# Designing a minibinder for a Paenibacillus HicB-like antitoxin

The target, a HicB-like antitoxin domain-containing protein from Paenibacillus: MKNELEMLVMFEEDRAEQNVTAYIPYLKLGAHGDTIEEARINAMDLVEIEIENGCLKDVGIQDDARIEILHINSVQLAVMFENEMESVEVTAYIPALRLGVRGNTTEEARALAIELVRIELTKQKAELTEGKVVFDKLRVLTPQ

The starting design, a minibinder of 74 residues: MRKYRREALAFLIKIGRKNDLKASELADLVLAEIAEEIGGDDELSPEEKERIIEELKEEILSVAERYEKRRKRR

The predicted pose of the binder on its target:
Amino acid sequence: MKNELEMLVMFEEDRAEQNVTAYIPYLKLGAHGDTIEEARINAMDLVEIEIENGCLKDVGIQDDARIEILHINSVQLAVMFENEMESVEVTAYIPALRLGVRGNTTEEARALAIELVRIELTKQKAELTEGKVVFDKLRVLTPQ
Amino acid sequence: MRKYRREALAFLIKIGRKNDLKASELADLVLAEIAEEIGGDDELSPEEKERIIEELKEEILSVAERYEKRRKRR
Repeated sequence: MKNELEMLVMFEEDRAEQNVTAYIPYLKLGAHGDTIEEARINAMDLVEIEIENGCLKDVGIQDDARIEILHINSVQLAVMFENEMESVEVTAYIPALRLGVRGNTTEEARALAIELVRIELTKQKAELTEGKVVFDKLRVLTPQ
Repeated sequence: MRKYRREALAFLIKIGRKNDLKASELADLVLAEIAEEIGGDDELSPEEKERIIEELKEEILSVAERYEKRRKRR
């Protein structure tokens, strides 16, 4: 019997270079493509290869990346929290700004991210980073 | 080393999809690209650069071989 594993993926479009990056927090790996679909296919290939190499645990291991929506003034921004591998630190990445902060807890990282957003919105007054960000799930089959 | 591994594997899949290469050819191209990036990293000592490149070499080849097998199964 084969199992299905589901992983968070973040797609970021870079209009200047006309490419898309697919980032998979659980593996801390990424793939590229010219479109979201191509990046997804490449990410799927990479994930499946990593599974065949025995780099993943079985079904049921929870991805520790977390998505929250920050509400600051009249703006809503996504933030992705990610645990660091070799420390207790948490990284908060804000795709709309292409900036991140690091804290010792999720609460600290969130507070720093909120402060960063407030500063950046005041300075720029212009639109946030161009380009599309999409959070989605990759579904891959694993050997039993 | 984590950022270099991530970039190498992303490059491997991208190139492998667009080109019909043997695993050894694919691995050589990927390694050459990432070794150039590692060589330009002023925050690494020469000993660290050599260690990182050597550690990545085996993994890049392993991934390239599995990628080739996946293409053949189709």

The target's site spans a helix running through Glu38 to Asn53, strand residues Tyr23, Lys28 to Gly33 and Glu82, and loop residues Asp34 and Glu84. All structures and binding effects here are predictions from modelled interfaces, not measurements. Each step mutates the best binder so far, called the reference, and is compared with it.

1. What does S62Q do in the binder's third helix? The starting design has no reliably modelled position on the target, so Ser62 has no assignable partners. Predicted binding is reduced. The glutamine variant is just as hard to place, and no contacts are available to explain the loss.

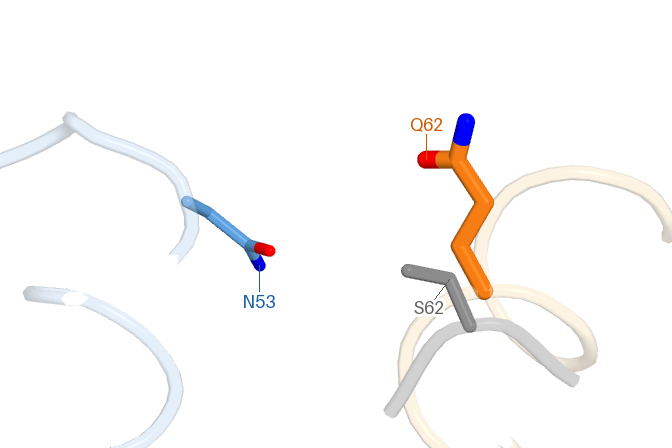
S62Q near target Asn53, with the old side chain gray, the new one orange and target residues blue. Throughout, dashed lines are the polar contacts of just the one model drawn; only those that persist from model to model count as bonds in the text.

2. How does L9Y, in the first helix, compare with the start? What Leu9 touches is likewise uncertain. The mutation is predicted to weaken binding. Tyrosine adds bulk and a hydroxyl group, but the complex remains too ill defined to blame either.

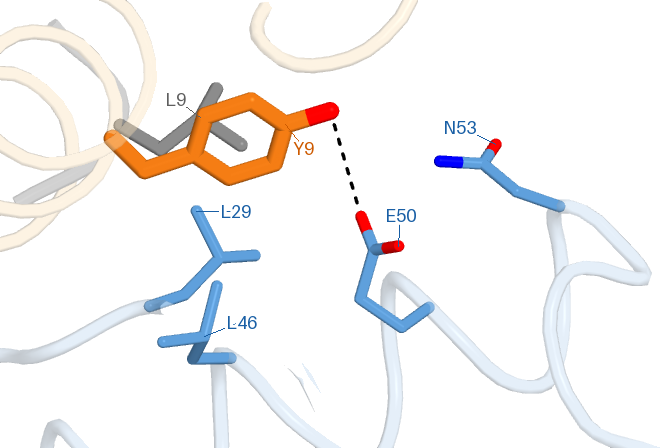
L9Y with target Leu29, Leu46, Glu50 and Asn53.

3. What follows from R6E, a charge reversal in the first helix? Arg6 has no established partners at this stage. The result is a predicted loss. With the binder's placement still unsettled, the cause cannot be traced.

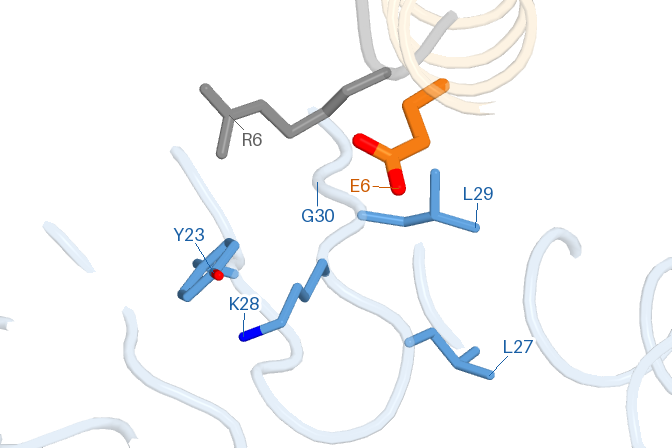
R6E with target Tyr23 and Leu27 to Gly30.

4. How does the first helix respond to I13W? The surroundings of Ile13 are also undefined. Tryptophan is expected to reduce affinity. It yields no dependable binding mode to interpret, and the starting design remains the reference.

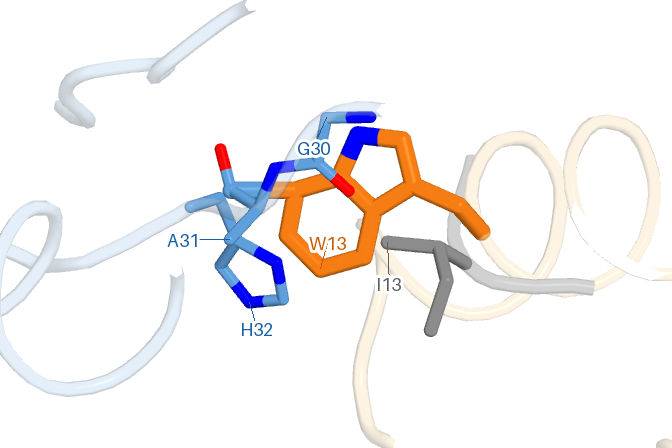
I13W with target Gly30, Ala31 and His32, the old binder overlaid on the new pose.

5. What is the effect of K14Y, one residue further along? Lys14 has no contacts that can be trusted. Predicted binding is greatly improved, and this variant becomes the reference. The binder now adopts a well-defined position, with Tyr14 lying against target His32 and Gly33 and hydrogen bonding to Asp34. The ring probably finds a flat resting place at the strand's end, where glycine leaves room, while the hydroxyl helps fix its orientation.

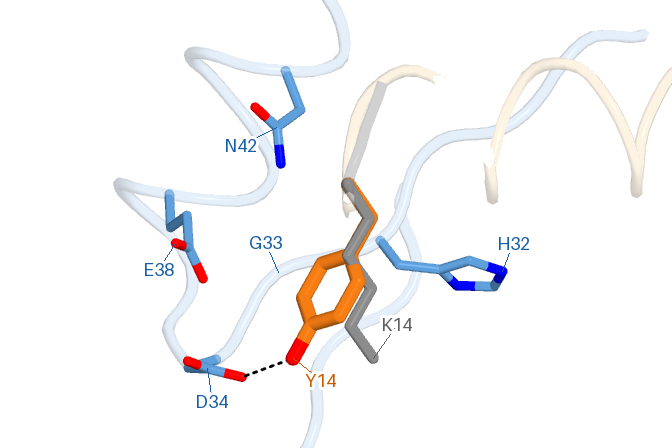
K14Y with target His32, Gly33, Asp34, Glu38 and Asn42.

6. What happens with R71K, near the end of the third helix? Arg71 makes no lasting contact with the target. Predicted binding is essentially unchanged, and the reference keeps arginine. Lysine also stays clear of the target, so exchanging positive side chains here seems to matter little.

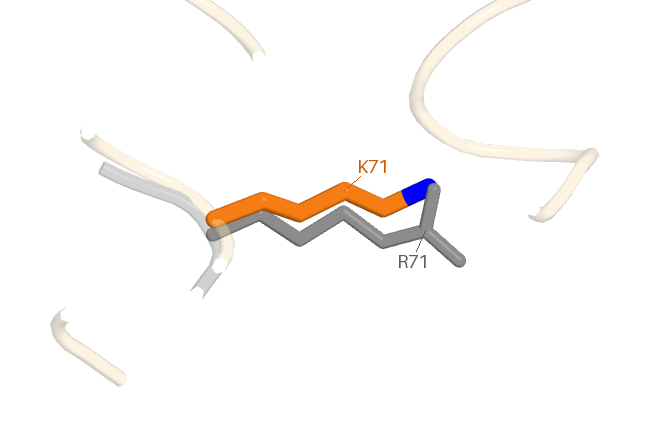
R71K, with no target residue close enough to draw.

7. Where does R5E take the design? Arg5, in the first helix, forms a salt bridge with target Glu50. The predicted loss is large. Glu5 finds no stable partner, and binder Ala10 loses its packing against target Ala31. Replacing attraction to Glu50 with a like charge probably loosens this end of the helix.

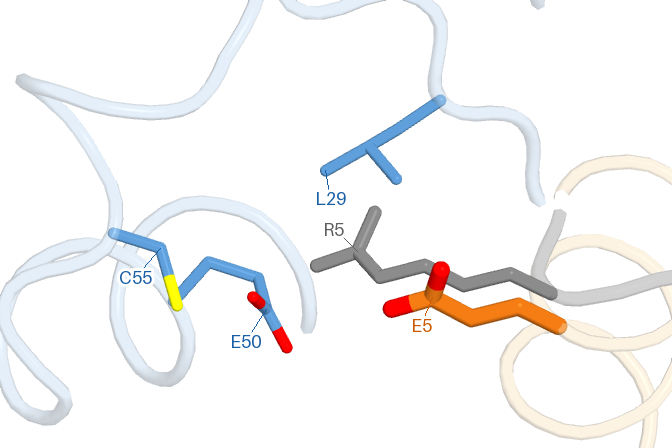
R5E with target Leu29, Glu50 and Cys55.

8. What does V63F change? Val63, in the third helix, rests against target Ile49. Expected affinity stays about the same, so valine is retained. Phenylalanine reaches target Leu46 as well, binder Ile13 gains contact with Asp45, and binder Glu59 is no longer close to the like-charged Glu50. However, binder Arg66 loses its packing on Glu52, and Arg74 its salt bridge to Asp45. These changes may cancel out.

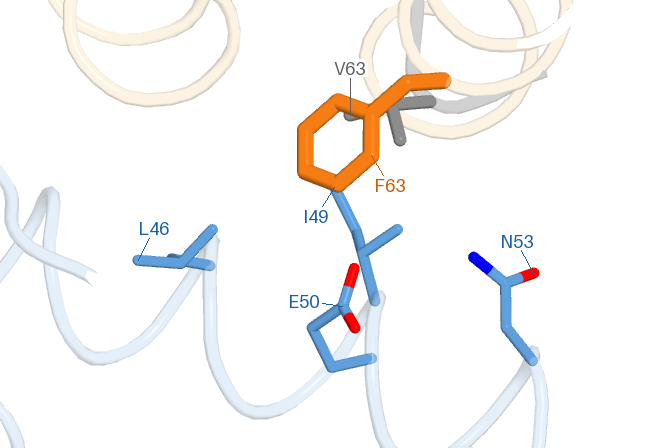
V63F with target Leu46, Ile49, Glu50 and Asn53.

9. How does R66Y fare in the same helix? Arg66 lies against target Ile49, Glu52 and Asn53, forming a salt bridge with Glu52 and hydrogen bonds to its backbone and to Asn53. The mutation is predicted to weaken binding sharply. Tyrosine still packs against Ile49 and Glu52 but makes none of those polar bonds. Binder Ile13 gains contact with Ile49, while Arg17 and Arg70 lose packing. The position appears to need arginine's charged, hydrogen-bonding tip.

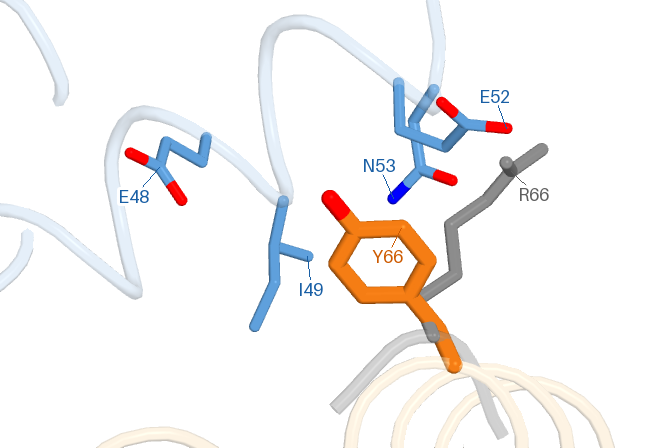
R66Y with target Glu48, Ile49, Glu52 and Asn53.

10. What does R6E do now that Tyr14 is present? In this reference, Arg6 packs against target Tyr23 and Leu29. Predicted binding is again reduced. Glutamate keeps the Leu29 contact but loses Tyr23, and binder Ala10 slips off target Ala31. A short, negatively charged side chain seems poorly suited to this largely nonpolar patch.

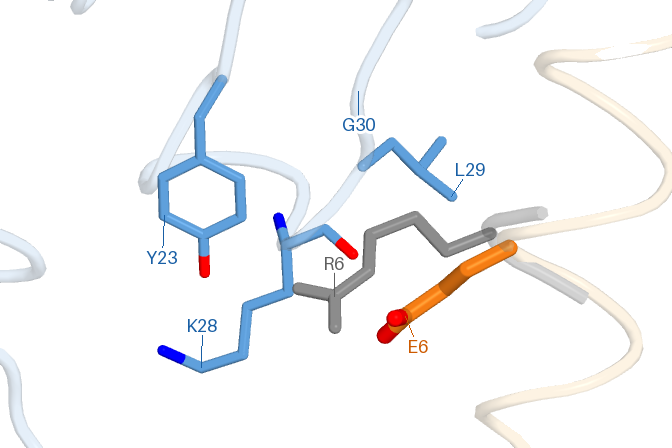
R6E with target Tyr23, Lys28, Leu29 and Gly30.

11. What comes of K18L in the first helix? Lys18 forms salt bridges with target Asp34 and Glu38. Leucine is expected to reduce affinity substantially. It makes no persistent contact, binder Arg17 loses its hold on target Asn42, and Arg74 no longer pairs with Asp45. Lysine's charge probably anchors this end of the helix and steadies the wider interface.

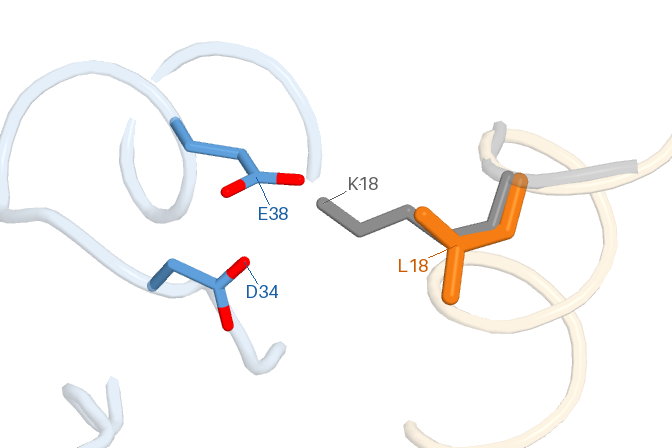
K18L with target Asp34 and Glu38.

12. What about R17L, next door? Arg17 packs against target Ile41 and Asn42, hydrogen bonds to Asn42 and forms a salt bridge with Asp45. A large predicted loss follows, and the binder can no longer be placed with confidence. Leucine cannot supply the polar bonds, which suggests that they help set the binder's position.

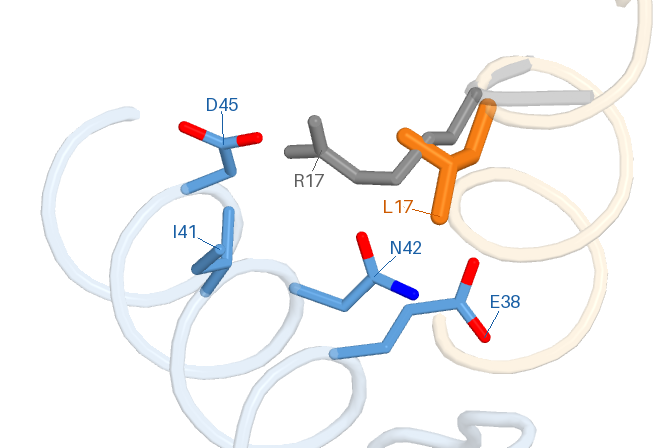
R17L with target Glu38, Ile41, Asn42 and Asp45, the variant overlaid on the earlier design's pose.

13. How does A10S affect the first helix's fit? Ala10 sits against target Ala31 and His32. Serine is predicted to weaken binding. It stays on Ala31 and replaces the His32 packing with hydrogen bonds to that residue's side chain and backbone. Those bonds may not repay the cost of stripping water from a hydroxyl in a tight space.

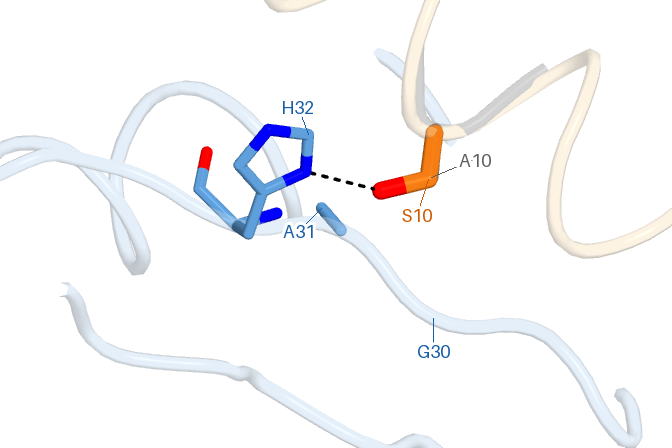
A10S with target Gly30, Ala31 and His32.

14. What is the outcome of Y67N in the third helix? Tyr67 packs against target Ile49. Predicted binding is reduced. Asparagine only grazes Ile49, so the loss probably comes from leaving that hydrophobic side chain less well covered.

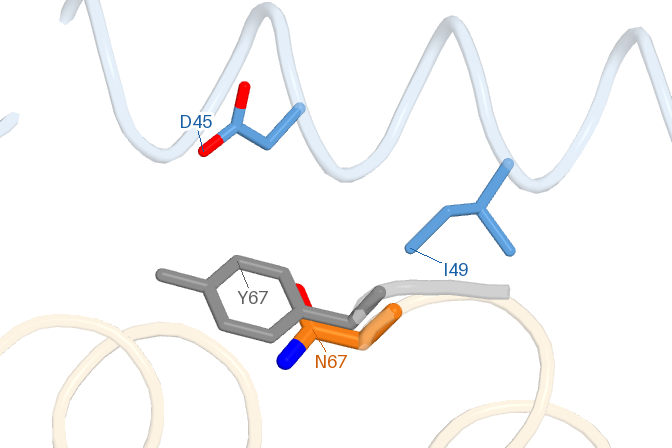
Y67N with target Asp45 and Ile49.

15. How does R17W compare with the reference? Arg17 again starts out against target Ile41 and Asn42, with polar bonds to Asn42 and Asp45. Expected affinity falls steeply. Tryptophan packs against Glu38, Ile41 and Asn42 and hydrogen bonds to Glu38, but gives up arginine's polar bonds. Binder Tyr67 gains contact with Asp45, while Ala10 and Ile13 lose target Ala31 and Leu46, respectively. The bulky ring may displace the helix as well as removing a useful charge.

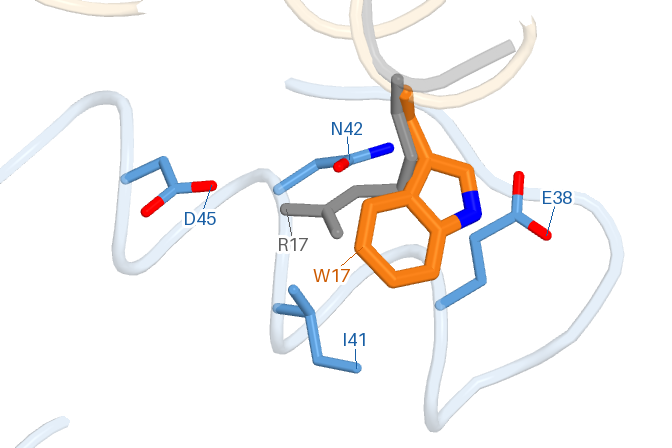
R17W with target Glu38, Ile41, Asn42 and Asp45.

16. And what does R17N do? It replaces the same arginine, which spans target Ile41, Asn42 and Asp45. This is a predicted loss, though milder than with leucine or tryptophan. Asparagine hydrogen bonds to Asn42 and Asp45 but lacks the salt bridge and packing. Binder Arg70 gains contact with Glu52, while Val63 loses Ile49 and Arg74 loses Asp45. Keeping the polar partners seems to soften the loss of charge and reach.

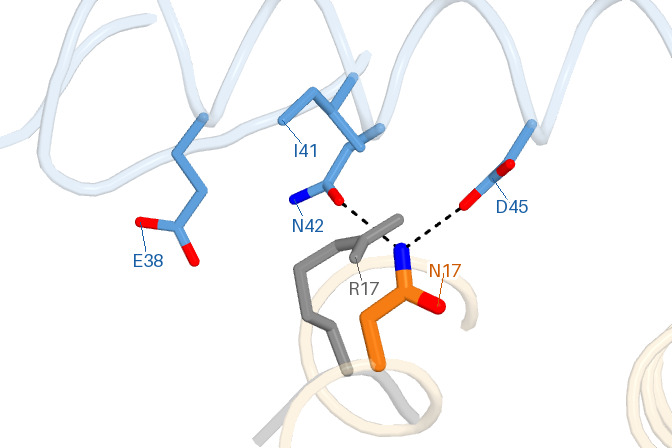
R17N with target Glu38, Ile41, Asn42 and Asp45.

17. What results from R6V? Arg6 lies against target Tyr23 and Leu29. Valine is expected to enhance affinity, and K14Y/R6V becomes the reference. Val6 packs against Tyr23 alone, and binder Arg2 gains a salt bridge with target Glu84. Meanwhile, binder Arg17, Arg70 and Arg74 lose contacts with Ile41, Glu48 and Asp45, respectively. The contacts do not fully explain the gain, but a compact nonpolar residue may seat this end of the helix better while keeping the Tyr23 contact that glutamate loses.

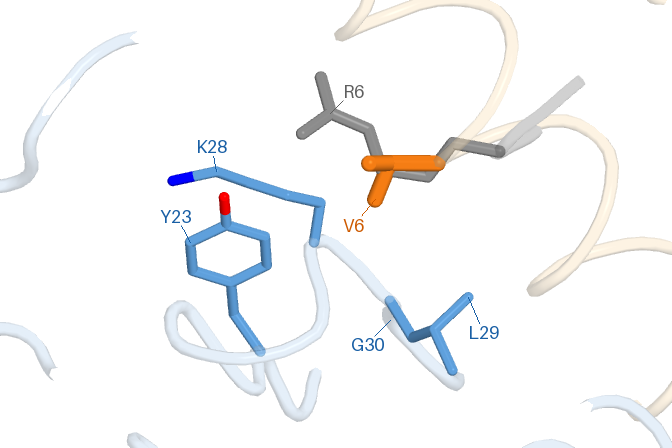
R6V with target Tyr23, Lys28, Leu29 and Gly30.

18. How does K18E play out in this reference? Lys18 still pairs with target Asp34 and Glu38. Predicted binding is strongly reduced. Glu18 sits near the like-charged Glu38, while binder Tyr14 loses its packing on Asp34 and Arg17 its packing on Glu38. Repulsion probably contributes, but neutral leucine also gives a large predicted loss, pointing to a need for positive charge.

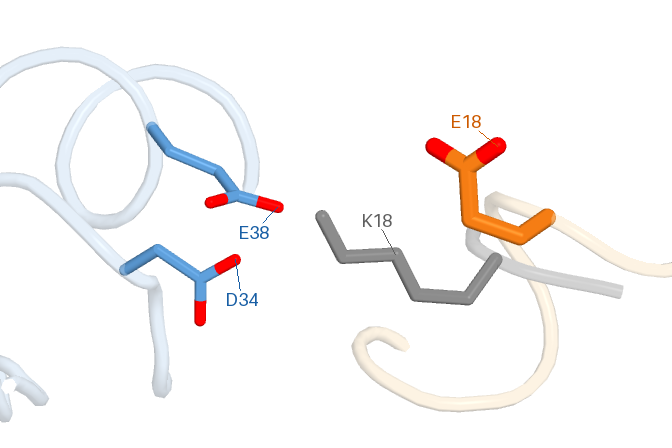
K18E with target Asp34 and Glu38.

The best design overall carries R6V/K14Y and is predicted to bind far better than the start: MRKYRVEALAFLIYIGRKNDLKASELADLVLAEIAEEIGGDDELSPEEKERIIEELKEEILSVAERYEKRRKRR

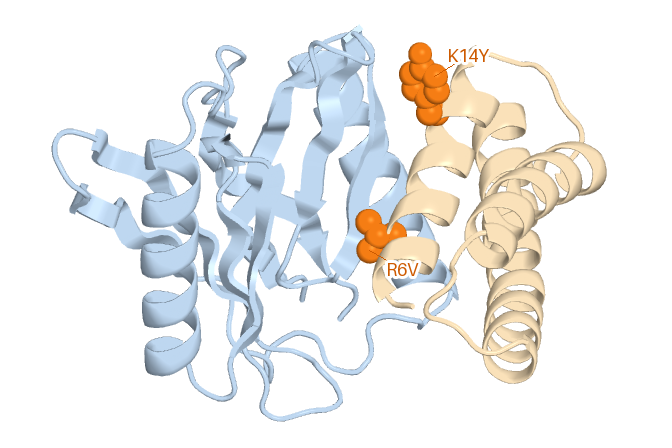
The final complex, with the target pale blue, the binder pale orange and the R6V/K14Y side chains as orange spheres.

The predictions favor a binder that packs closely on the target's strands and meets its acidic residues with positive charges. Along the strands, they favor compact, nonpolar valine at binder position 6 against Tyr23, alanine at 10 against Gly30 to His32, and tyrosine at 14 to cover His32 and Gly33 and hydrogen bond to Asp34. On the target's helix, Ile49 is covered by binder Tyr67 and Val63, with phenylalanine tolerated at 63.

The key charge pairs join binder Arg5 to target Glu50, Arg17 to Asp45, Lys18 to Asp34 and Glu38, and Arg66 to Glu52. Binder Arg2 and Arg70 also form salt bridges, although neither is tested by mutation.

The predictions argue against glutamate at binder positions 5, 6 and 18, serine at 10, asparagine at 67, and neutral replacements at 17, 18 and 66. On this surface, a new hydrogen bond or a larger ring is not expected to make up for a well-placed salt bridge.